Substitutions in a minibinder against a PTS EIIB type-2 domain-containing protein

The target is a PTS EIIB type-2 domain-containing protein from Lacticaseibacillus.

Target sequence: MQILTVCGAGVGTSLMEKMFAEQILSAAGINATVDNADITSATPDDYDIVLTTSTFADMLPASSATIIVQDNIMDRNALQTKLLAAVATVED

Starting binder sequence: SSPEQLAEDARFVRRLIEKMRETVEDLARSGKSDEEKMREALAFIAGQAENLAQVNFAESLKEEVRRELRRLRRRFEERFPEAARRVEAELQ

Predicted structure:
């Protein structure tokens, strides 16, 4: 399972969101790799799931990845709900 | 927050500080120009501070992260002083 977090410009601006995703997946026993990228370097075709905001979702190149849109990236409970649902869909 | 939540958040913050240090060091060693390195370091630091304001951590933990962000900025400016003068003058 390959997951990409995409947020604002600059190296590592999505770091905390990546770390929240890793914490959630680890607690659920899900084996996944979580990367981060800014919007200018994002390669969504390399991933199963892309985690981003509404602004950056419109800027992503077309892909087959499952797109999670979450505008409050610091809301860990909302992230958990959306992320676990997307993982279940991809593993179908 | 509960004592368990505080302990979990403290562990997260220690990992976050480690990852912020790694991100800034990787940027410093990148093949980018010194000016681009400085712009990206300042943008990364500002982004972490903005995210920190939104997360529900105890204030003592937030202050730990703020102190580290100030340290990282100071160290980066000392490492790339000419770039720091140029980039910070642009931001004025």
């Amino acid at each position: 399972m390959q997951i990409l977090t995409v947020c604002g410009a600059g190296v590592g601006t999505s770091l905390m969101e990546k770390m929240f995703a890793e914490q959630i997946l680890s607690a659920a026993g899900i084996n996944a790799t979580v990367d981060n990228a800014d919007i200018t370097s994002a390669t969504p075709d390399d991933y199963d799931i892309v985690l981003t905001t509404s602004t950056f979702a419109d800027m992503l190149p077309a892909s087959s990845a499952t797109i999670i849109v979450q505008d409050n990236i610091m809301d860990r409970n909302a992230l958990q709900t959306k992320l676990l649902a997307a993982v279940a869909t991809v593993e179908d | 927050s509960s004592p368990e939540q505080l302990a979990e958040d403290a562990r997260f913050v220690r990992r976050l500080i480690e990852k912020m240090r790694e991100t800034v060091e990787d940027l410093a060693r990148s093949g980018k120009s010194d000016e681009e390195k400085m712009r990206e370091a300042l943008a990364f630091i500002a982004g972490q501070a903005e995210n920190l304001a939104q997360v529900n951590f105890a204030e003592s933990l937030k202050e730990e992260v703020r102190r580290e962000l100030r340290r990282l900025r100071r160290r980066f400016e000392e490492r790339f002083p000419e770039a720091a003068r140029r980039v910070e003058a642009e931001l004025q």

Every structure and effect described here is a computational prediction rather than a measurement.

Round 1. K19M with F44Y is predicted to bind far worse than the starting design, which remains the parent. Binder K19, in helix 1, lies against target L15 and M19, while binder F44, in helix 2, covers target V11, G12 and L15. The variant cannot be placed reliably on the target. Adding a hydroxyl to a ring on this nonpolar patch may be costly, but so may losing the lysine.

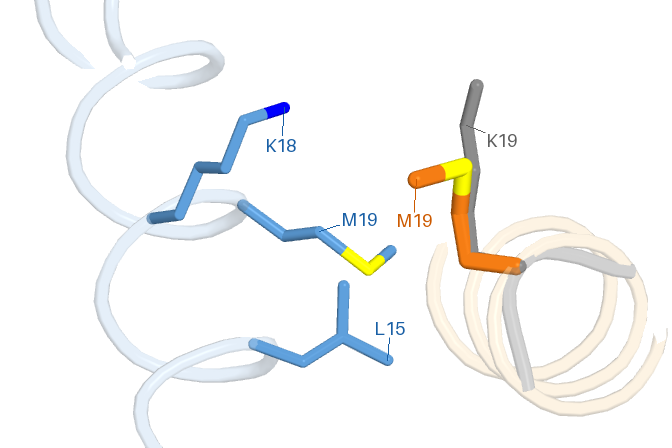
K19M laid onto the parent's pose, with the old side chain in gray, the new one in orange and target L15, K18 and M19 in blue. These views use one predicted model apiece and draw its polar contacts as dashes; the text follows the consensus of the predictions, so the two can differ.

Round 2. With T23G and L52F, predicted binding is much weaker. In the parent, T23 in helix 1 only grazes target V11, and L52 in helix 2 only grazes target M16. Such light contacts do not explain why the variant lacks a dependable binding mode. Glycine may destabilize the helix, or phenylalanine may be too bulky for its surroundings.

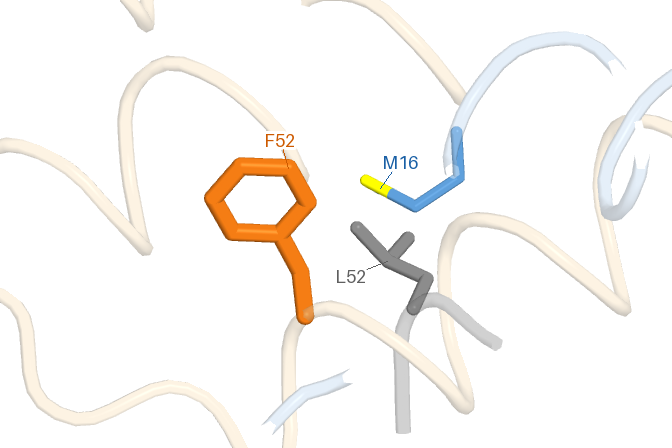
Binder substitution L52F beside target M16.

Round 3. D9E and F44H together are expected to hurt greatly. Binder D9, in helix 1, forms a salt bridge with target R76, and glutamate keeps that charge but moves it farther out. Histidine offers target V11, G12 and L15 a smaller, more polar ring than phenylalanine. Either change could be responsible, and the modelled complex is too uncertain to show new contacts.

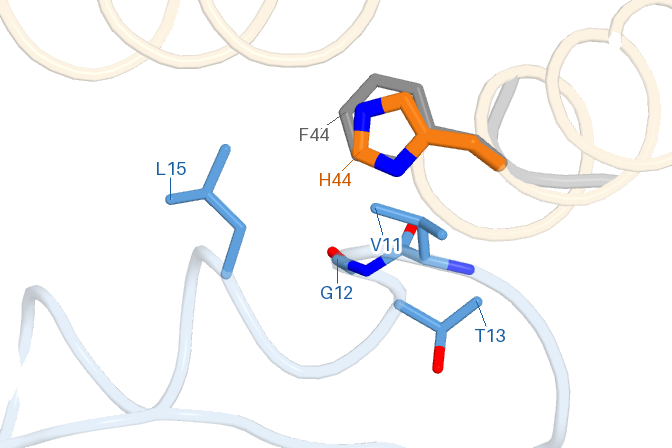
F44H laid onto the parent's pose, with target V11, G12, T13 and L15.

Round 4. The pair R15Y and F44W is predicted to bind far worse. Binder R15, in helix 1, brushes target M19 and E22, so tyrosine removes a positive charge near an acidic residue. Tryptophan keeps position 44 aromatic but may be too large for the surface around target G12. No reliable arrangement of the two chains emerges, and the parent is retained.

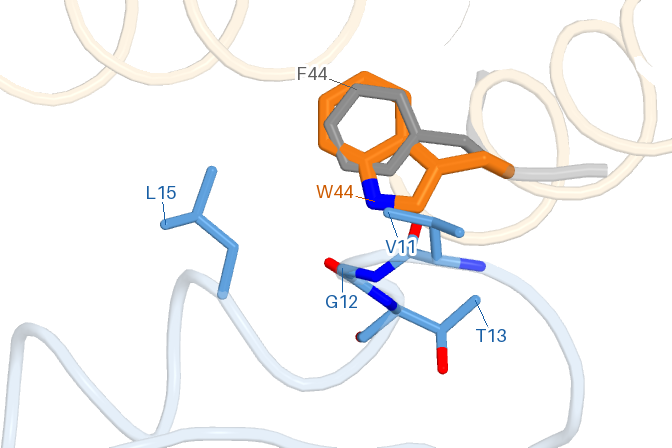
F44W laid onto the parent's pose, with target V11, G12, T13 and L15.

Round 5. E8I with N56D is predicted to bind better, and this variant becomes the parent. Binder E8, in helix 1, has no consistent contact, whereas I8 just reaches target Q23. In the loop after helix 2, the faint contact of N56 with target R76 becomes a backbone hydrogen bond with D56. A negative charge plausibly suits the neighbourhood of this arginine, although the gain cannot be assigned to either substitution alone.

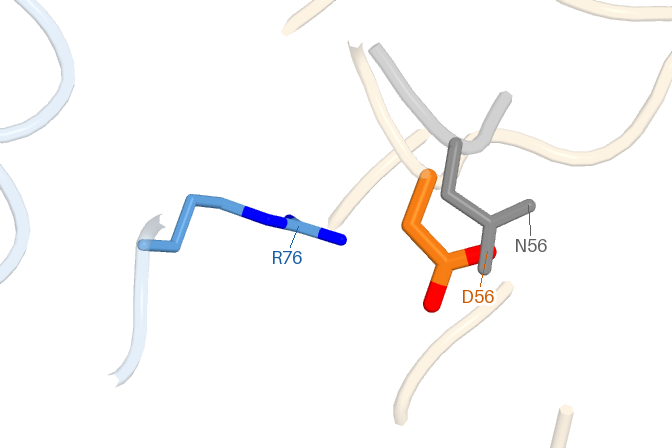
Binder substitution N56D beside target R76.

Round 6. Q54F and F57V make predicted binding much weaker. In the parent, Q54 at the end of helix 2 rests on target M74, and loop residue F57 lies against target F20 and R76. The variant's placement is unresolved. Valine is probably too short to span the surface that the ring covers, though the new phenylalanine at position 54 may also interfere.

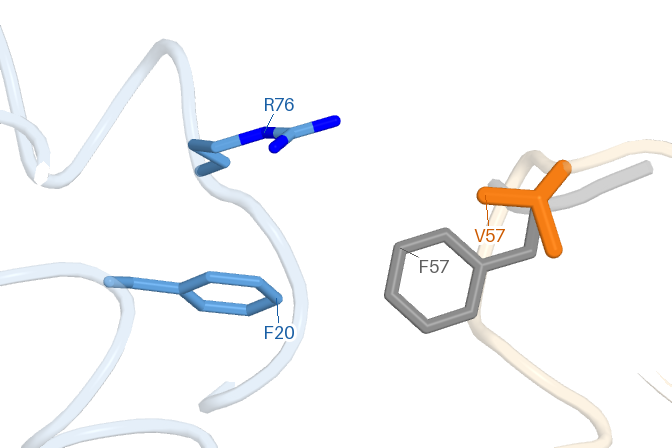
Binder substitution F57V with target F20 and R76.

Round 7. T23F with Q54H leaves predicted binding about the same, so neither is carried forward. Binder F23 rests on target G12, where threonine only skimmed V11, and H54 preserves the glutamine's packing against target M74. A salt bridge also appears between binder R15 and target E22. Both positions seem able to accommodate a ring, but the added contacts bring no evident net benefit.

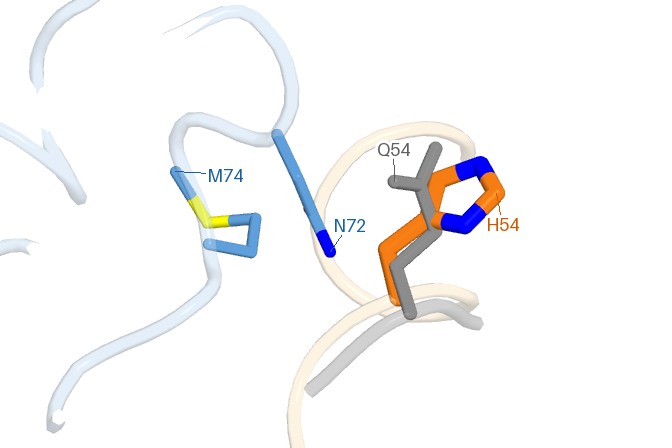
Binder substitution Q54H with target N72 and M74.

Round 8. Combining E40Q and F57V is expected to hurt severely. Binder E40, in helix 2, sits against target V11, and glutamine retains its shape without its charge. Valine again removes the ring that meets target F20 and R76, and again no trustworthy complex results. Because F57V is shared with round 6, it is the likelier cause, though it is not tested alone.

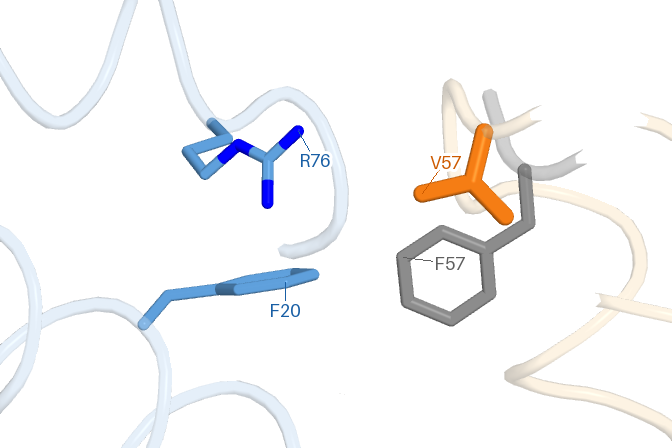
F57V in the binder loop, near target F20 and R76.

Round 9. Predicted binding is weaker with Q5L and K19R. In helix 1, L5 packs against target R76, N77 and Q80, where glutamine only brushed R76. Binder R19 keeps the lysine's contact with target L15 and adds packing on M19 and a salt bridge to E22, but lies near the like charge of target K18. Binder L6 and I8 also gain contacts with target R76, while the D9 salt bridge and F57 packing with that arginine disappear. These losses, or the charge repulsion, may outweigh the gains.

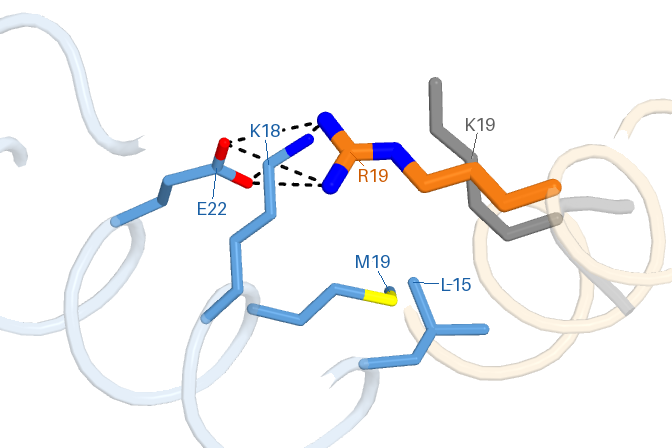
Binder substitution K19R with target L15, K18, M19 and E22.

Round 10. The helix 1 substitutions L16I and M20L give a variant that is predicted to bind far worse. Binder L16 nestles against target L15, M16 and M19, while binder M20 makes only glancing contact with L15. Both positions stay hydrophobic, yet the variant finds no well-defined position on the target. Shape may matter here, since isoleucine branches closer to the backbone than leucine, and leucine is less flexible than methionine.

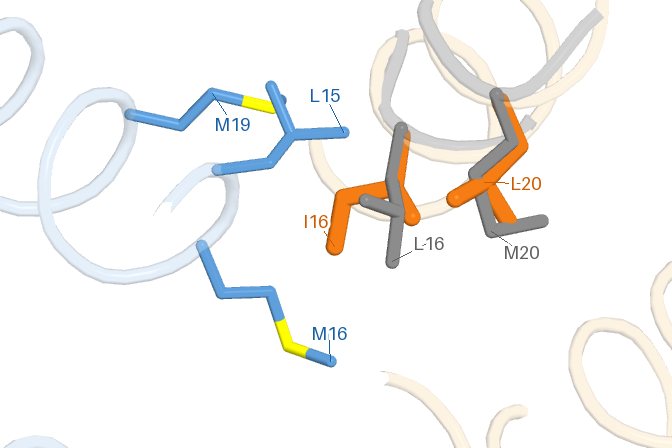
L16I and M20L laid onto the parent's pose, with target L15, M16 and M19.

Round 11. E40I with N51I is expected to hurt greatly. In the parent, N51 in helix 2 hydrogen-bonds to the backbone of target T13 and lies against M74, while E40 contacts target V11. An isoleucine side chain cannot form that bond and could leave a buried backbone group without a partner. The variant's contacts cannot be read with confidence, and the change at position 40 may contribute.

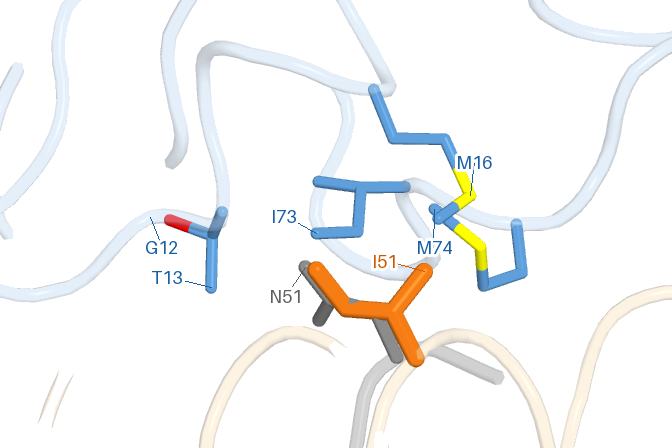
Binder substitution N51I with target G12, T13, M16, I73 and M74.

Round 12. I8V and N51D have little net effect on predicted binding, and the parent stands. Binder V8 grazes target Q23 as isoleucine does. Binder D51 stays against target M74 and hydrogen-bonds to S14 instead of the T13 backbone, while F44 loses contact with target L15 and Q48 loses its bond to target G12. The contrast with round 11 suggests that position 51 tolerates a side chain with asparagine's shape and a polar tip.

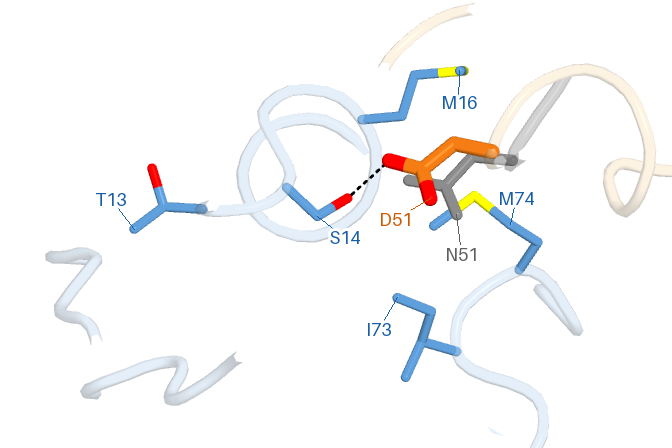
Binder substitution N51D with target T13, S14, M16, I73 and M74.

Round 13. With F12I and E40F, the binder is predicted to bind far worse. Its F12, in helix 1, lies on target M19 and F20, a methionine and an aromatic ring that both make good partners for phenylalanine. Isoleucine may underfill this site, or the large side chain at position 40 may crowd target V11. The model gives no dependable complex to distinguish these possibilities.

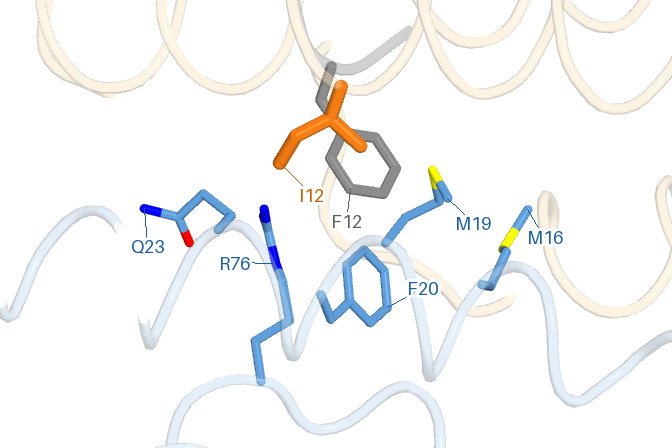
Binder substitution F12I with target M16, M19, F20, Q23 and R76.

Round 14. G47N and Q48I, in helix 2, make predicted binding stronger, and both enter the parent. Glycine has no consistent contact, whereas N47 hydrogen-bonds to the backbone of target A9, G12 and T13 and to the T13 side chain, and packs against G10 and G12. An amide suits this glycine-rich stretch, whose backbone is accessible. Binder I48 trades the glutamine's bond to the target G12 backbone for packing on G12 and M16. Elsewhere, binder N51 shifts its bond from the backbone to the side chain of target T13, and binder R15 gains a salt bridge with target E22. Both substitutions may contribute.

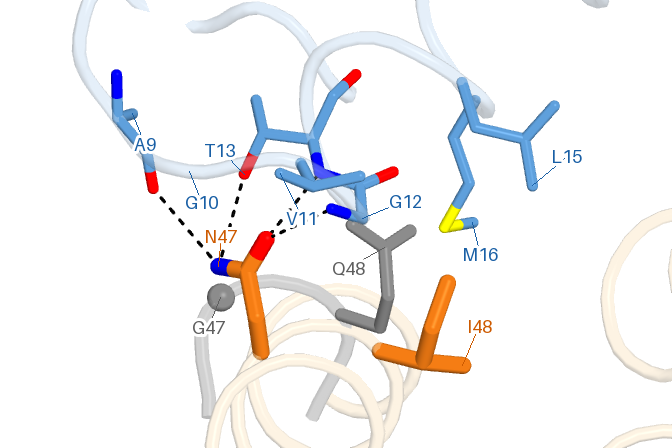
Binder substitutions G47N and Q48I with target A9, G10, V11, G12, T13, L15 and M16.

Round 15. Predicted binding is essentially unchanged by T23V and L27I, and neither is kept. In helix 1, T23 lightly touches target L15 and V23 lightly touches target V11, while position 27 makes no lasting contact with either side chain. Together with round 7, this suggests that position 23 is peripheral and accepts nonpolar side chains of quite different sizes.

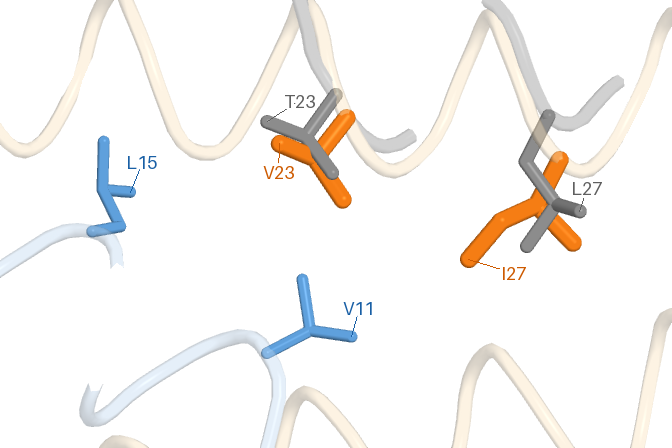
Binder substitutions T23V and L27I with target V11 and L15.

Round 16. N47V with N51T is expected to hurt severely. The parent's N47 bonds to target A9, G12 and T13, and its N51 bonds to T13 while packing on T13, M16 and M74. The variant has no reliably modelled interface. Valine lacks a hydrogen-bonding side chain, and threonine, though polar, is shorter than asparagine, so loss of this network is a reasonable explanation.

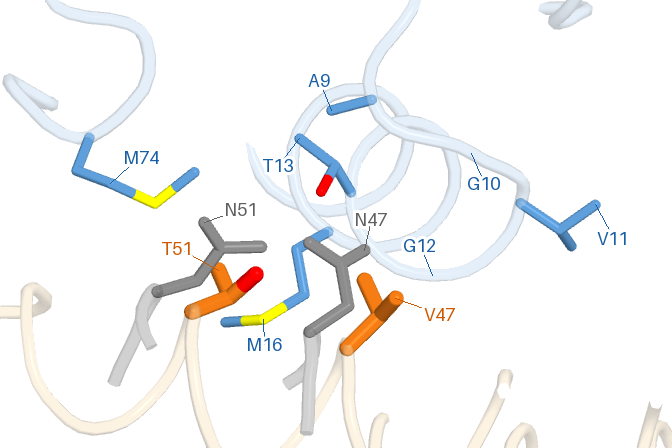
Binder substitutions N47V and N51T with target A9, G10, V11, G12, T13, M16 and M74.

Round 17. I8Q and F44G leave predicted binding much weaker. Binder Q8 keeps the marginal contact with target Q23, but G44 gives up the ring's packing on target V11, G12 and L15. Binder N47 also loses its packing on target G10 and its bonds to the G12 and T13 backbone. The contacts point toward position 44, where phenylalanine may both cover the nonpolar patch and help position the nearby asparagine.

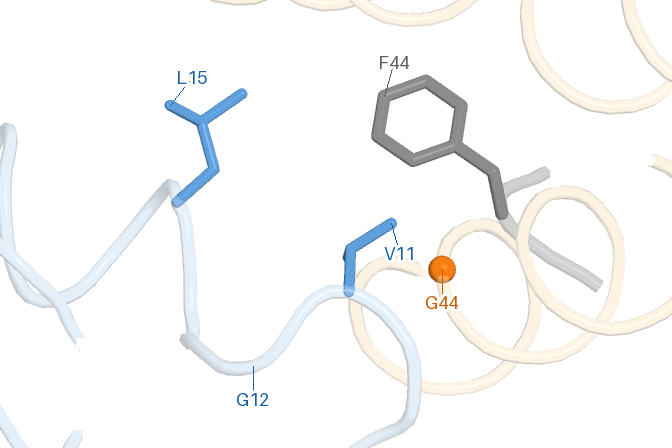
Binder substitution F44G with target V11, G12 and L15.

Round 18. The variant carrying Q54V and F57Y is predicted to bind far worse. Binder V54 scarcely reaches target M74, on which glutamine rested. Binder Y57 loses the phenylalanine's packing on target R76 and only skims F20, and binder V55 also loses its packing on target F20. The end of helix 2 and the loop appear to loosen together, perhaps because of the shorter side chain, the added hydroxyl or both.

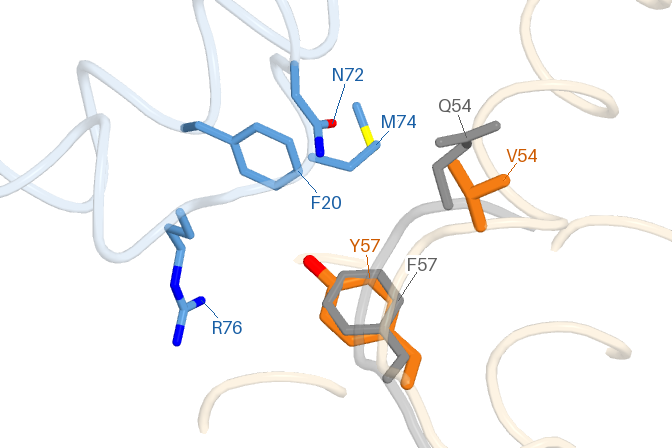
Binder substitutions F57Y and Q54V with target F20, N72, M74 and R76.

Round 19. I8S with I48Q is expected to hurt, and the parent is retained. Binder S8 still grazes target Q23. Binder Q48 recovers its bond to the target G12 backbone but gives up the isoleucine's packing on G12 and M16. Although binder N47 and F57 gain packing on target T13 and F20, respectively, N47 loses its packing on G10 and its bonds to the A9 and G12 backbone. The two amides may compete for the same stretch of backbone, though an effect of the serine cannot be excluded.

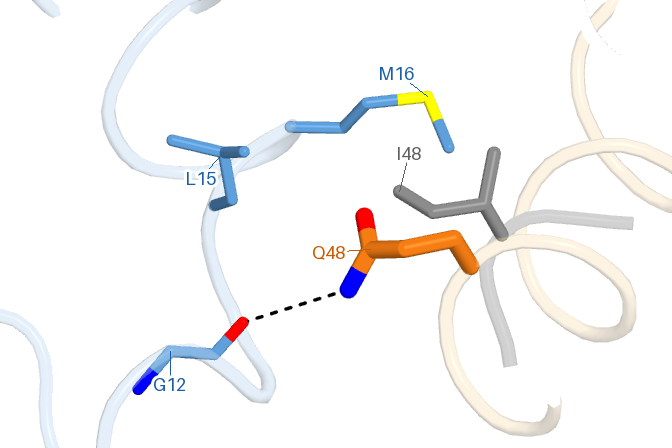
Binder substitution I48Q with target G12, L15 and M16.

The best design is the parent established in round 14. It carries E8I, G47N, Q48I and N56D, has a confidently modelled interface, and is predicted to bind far better than the starting design.

Final binder sequence: SSPEQLAIDARFVRRLIEKMRETVEDLARSGKSDEEKMREALAFIANIAENLAQVDFAESLKEEVRRELRRLRRRFEERFPEAARRVEAELQ

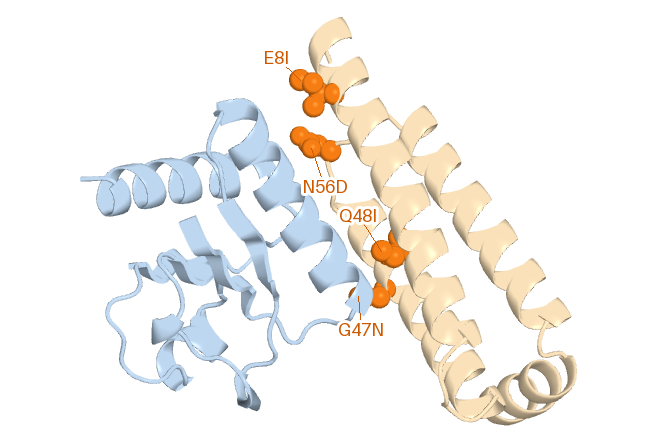
The whole final complex, with the target in pale blue, the binder in pale orange and side chains that differ from the start as orange spheres.

The predictions favor a binder that covers the target's hydrophobic surface with closely fitted side chains. In helix 1, F12 meets target M19 and F20, and L16 meets target L15, M16 and M19. In helix 2, F44 and I48 cover target V11, G12, L15 and M16, and loop residues V55 and F57 extend the packing to target F20, M74 and R76. Against the glycine-rich stretch from target A9 to T13, the favored arrangement is asparagine at binder position 47, a nonpolar neighbour at 48 and asparagine at 51, where aspartate is tolerated in an earlier parent. Position 54 reaches target M74 as glutamine or histidine. Complementary charges complete the final model, with binder D9 and D56 forming salt bridges to target R76 and binder R15 to target E22.

The predictions disfavor variants that replace the binder's phenylalanines at 12, 44 or 57, even with other aromatics at the latter two. They also disfavor those that reshape L16, put β-branched residues at 47 or 51, or gain peripheral contacts while losing the D9 salt bridge. Because all substitutions are made in pairs, these preferences at single positions remain inferences.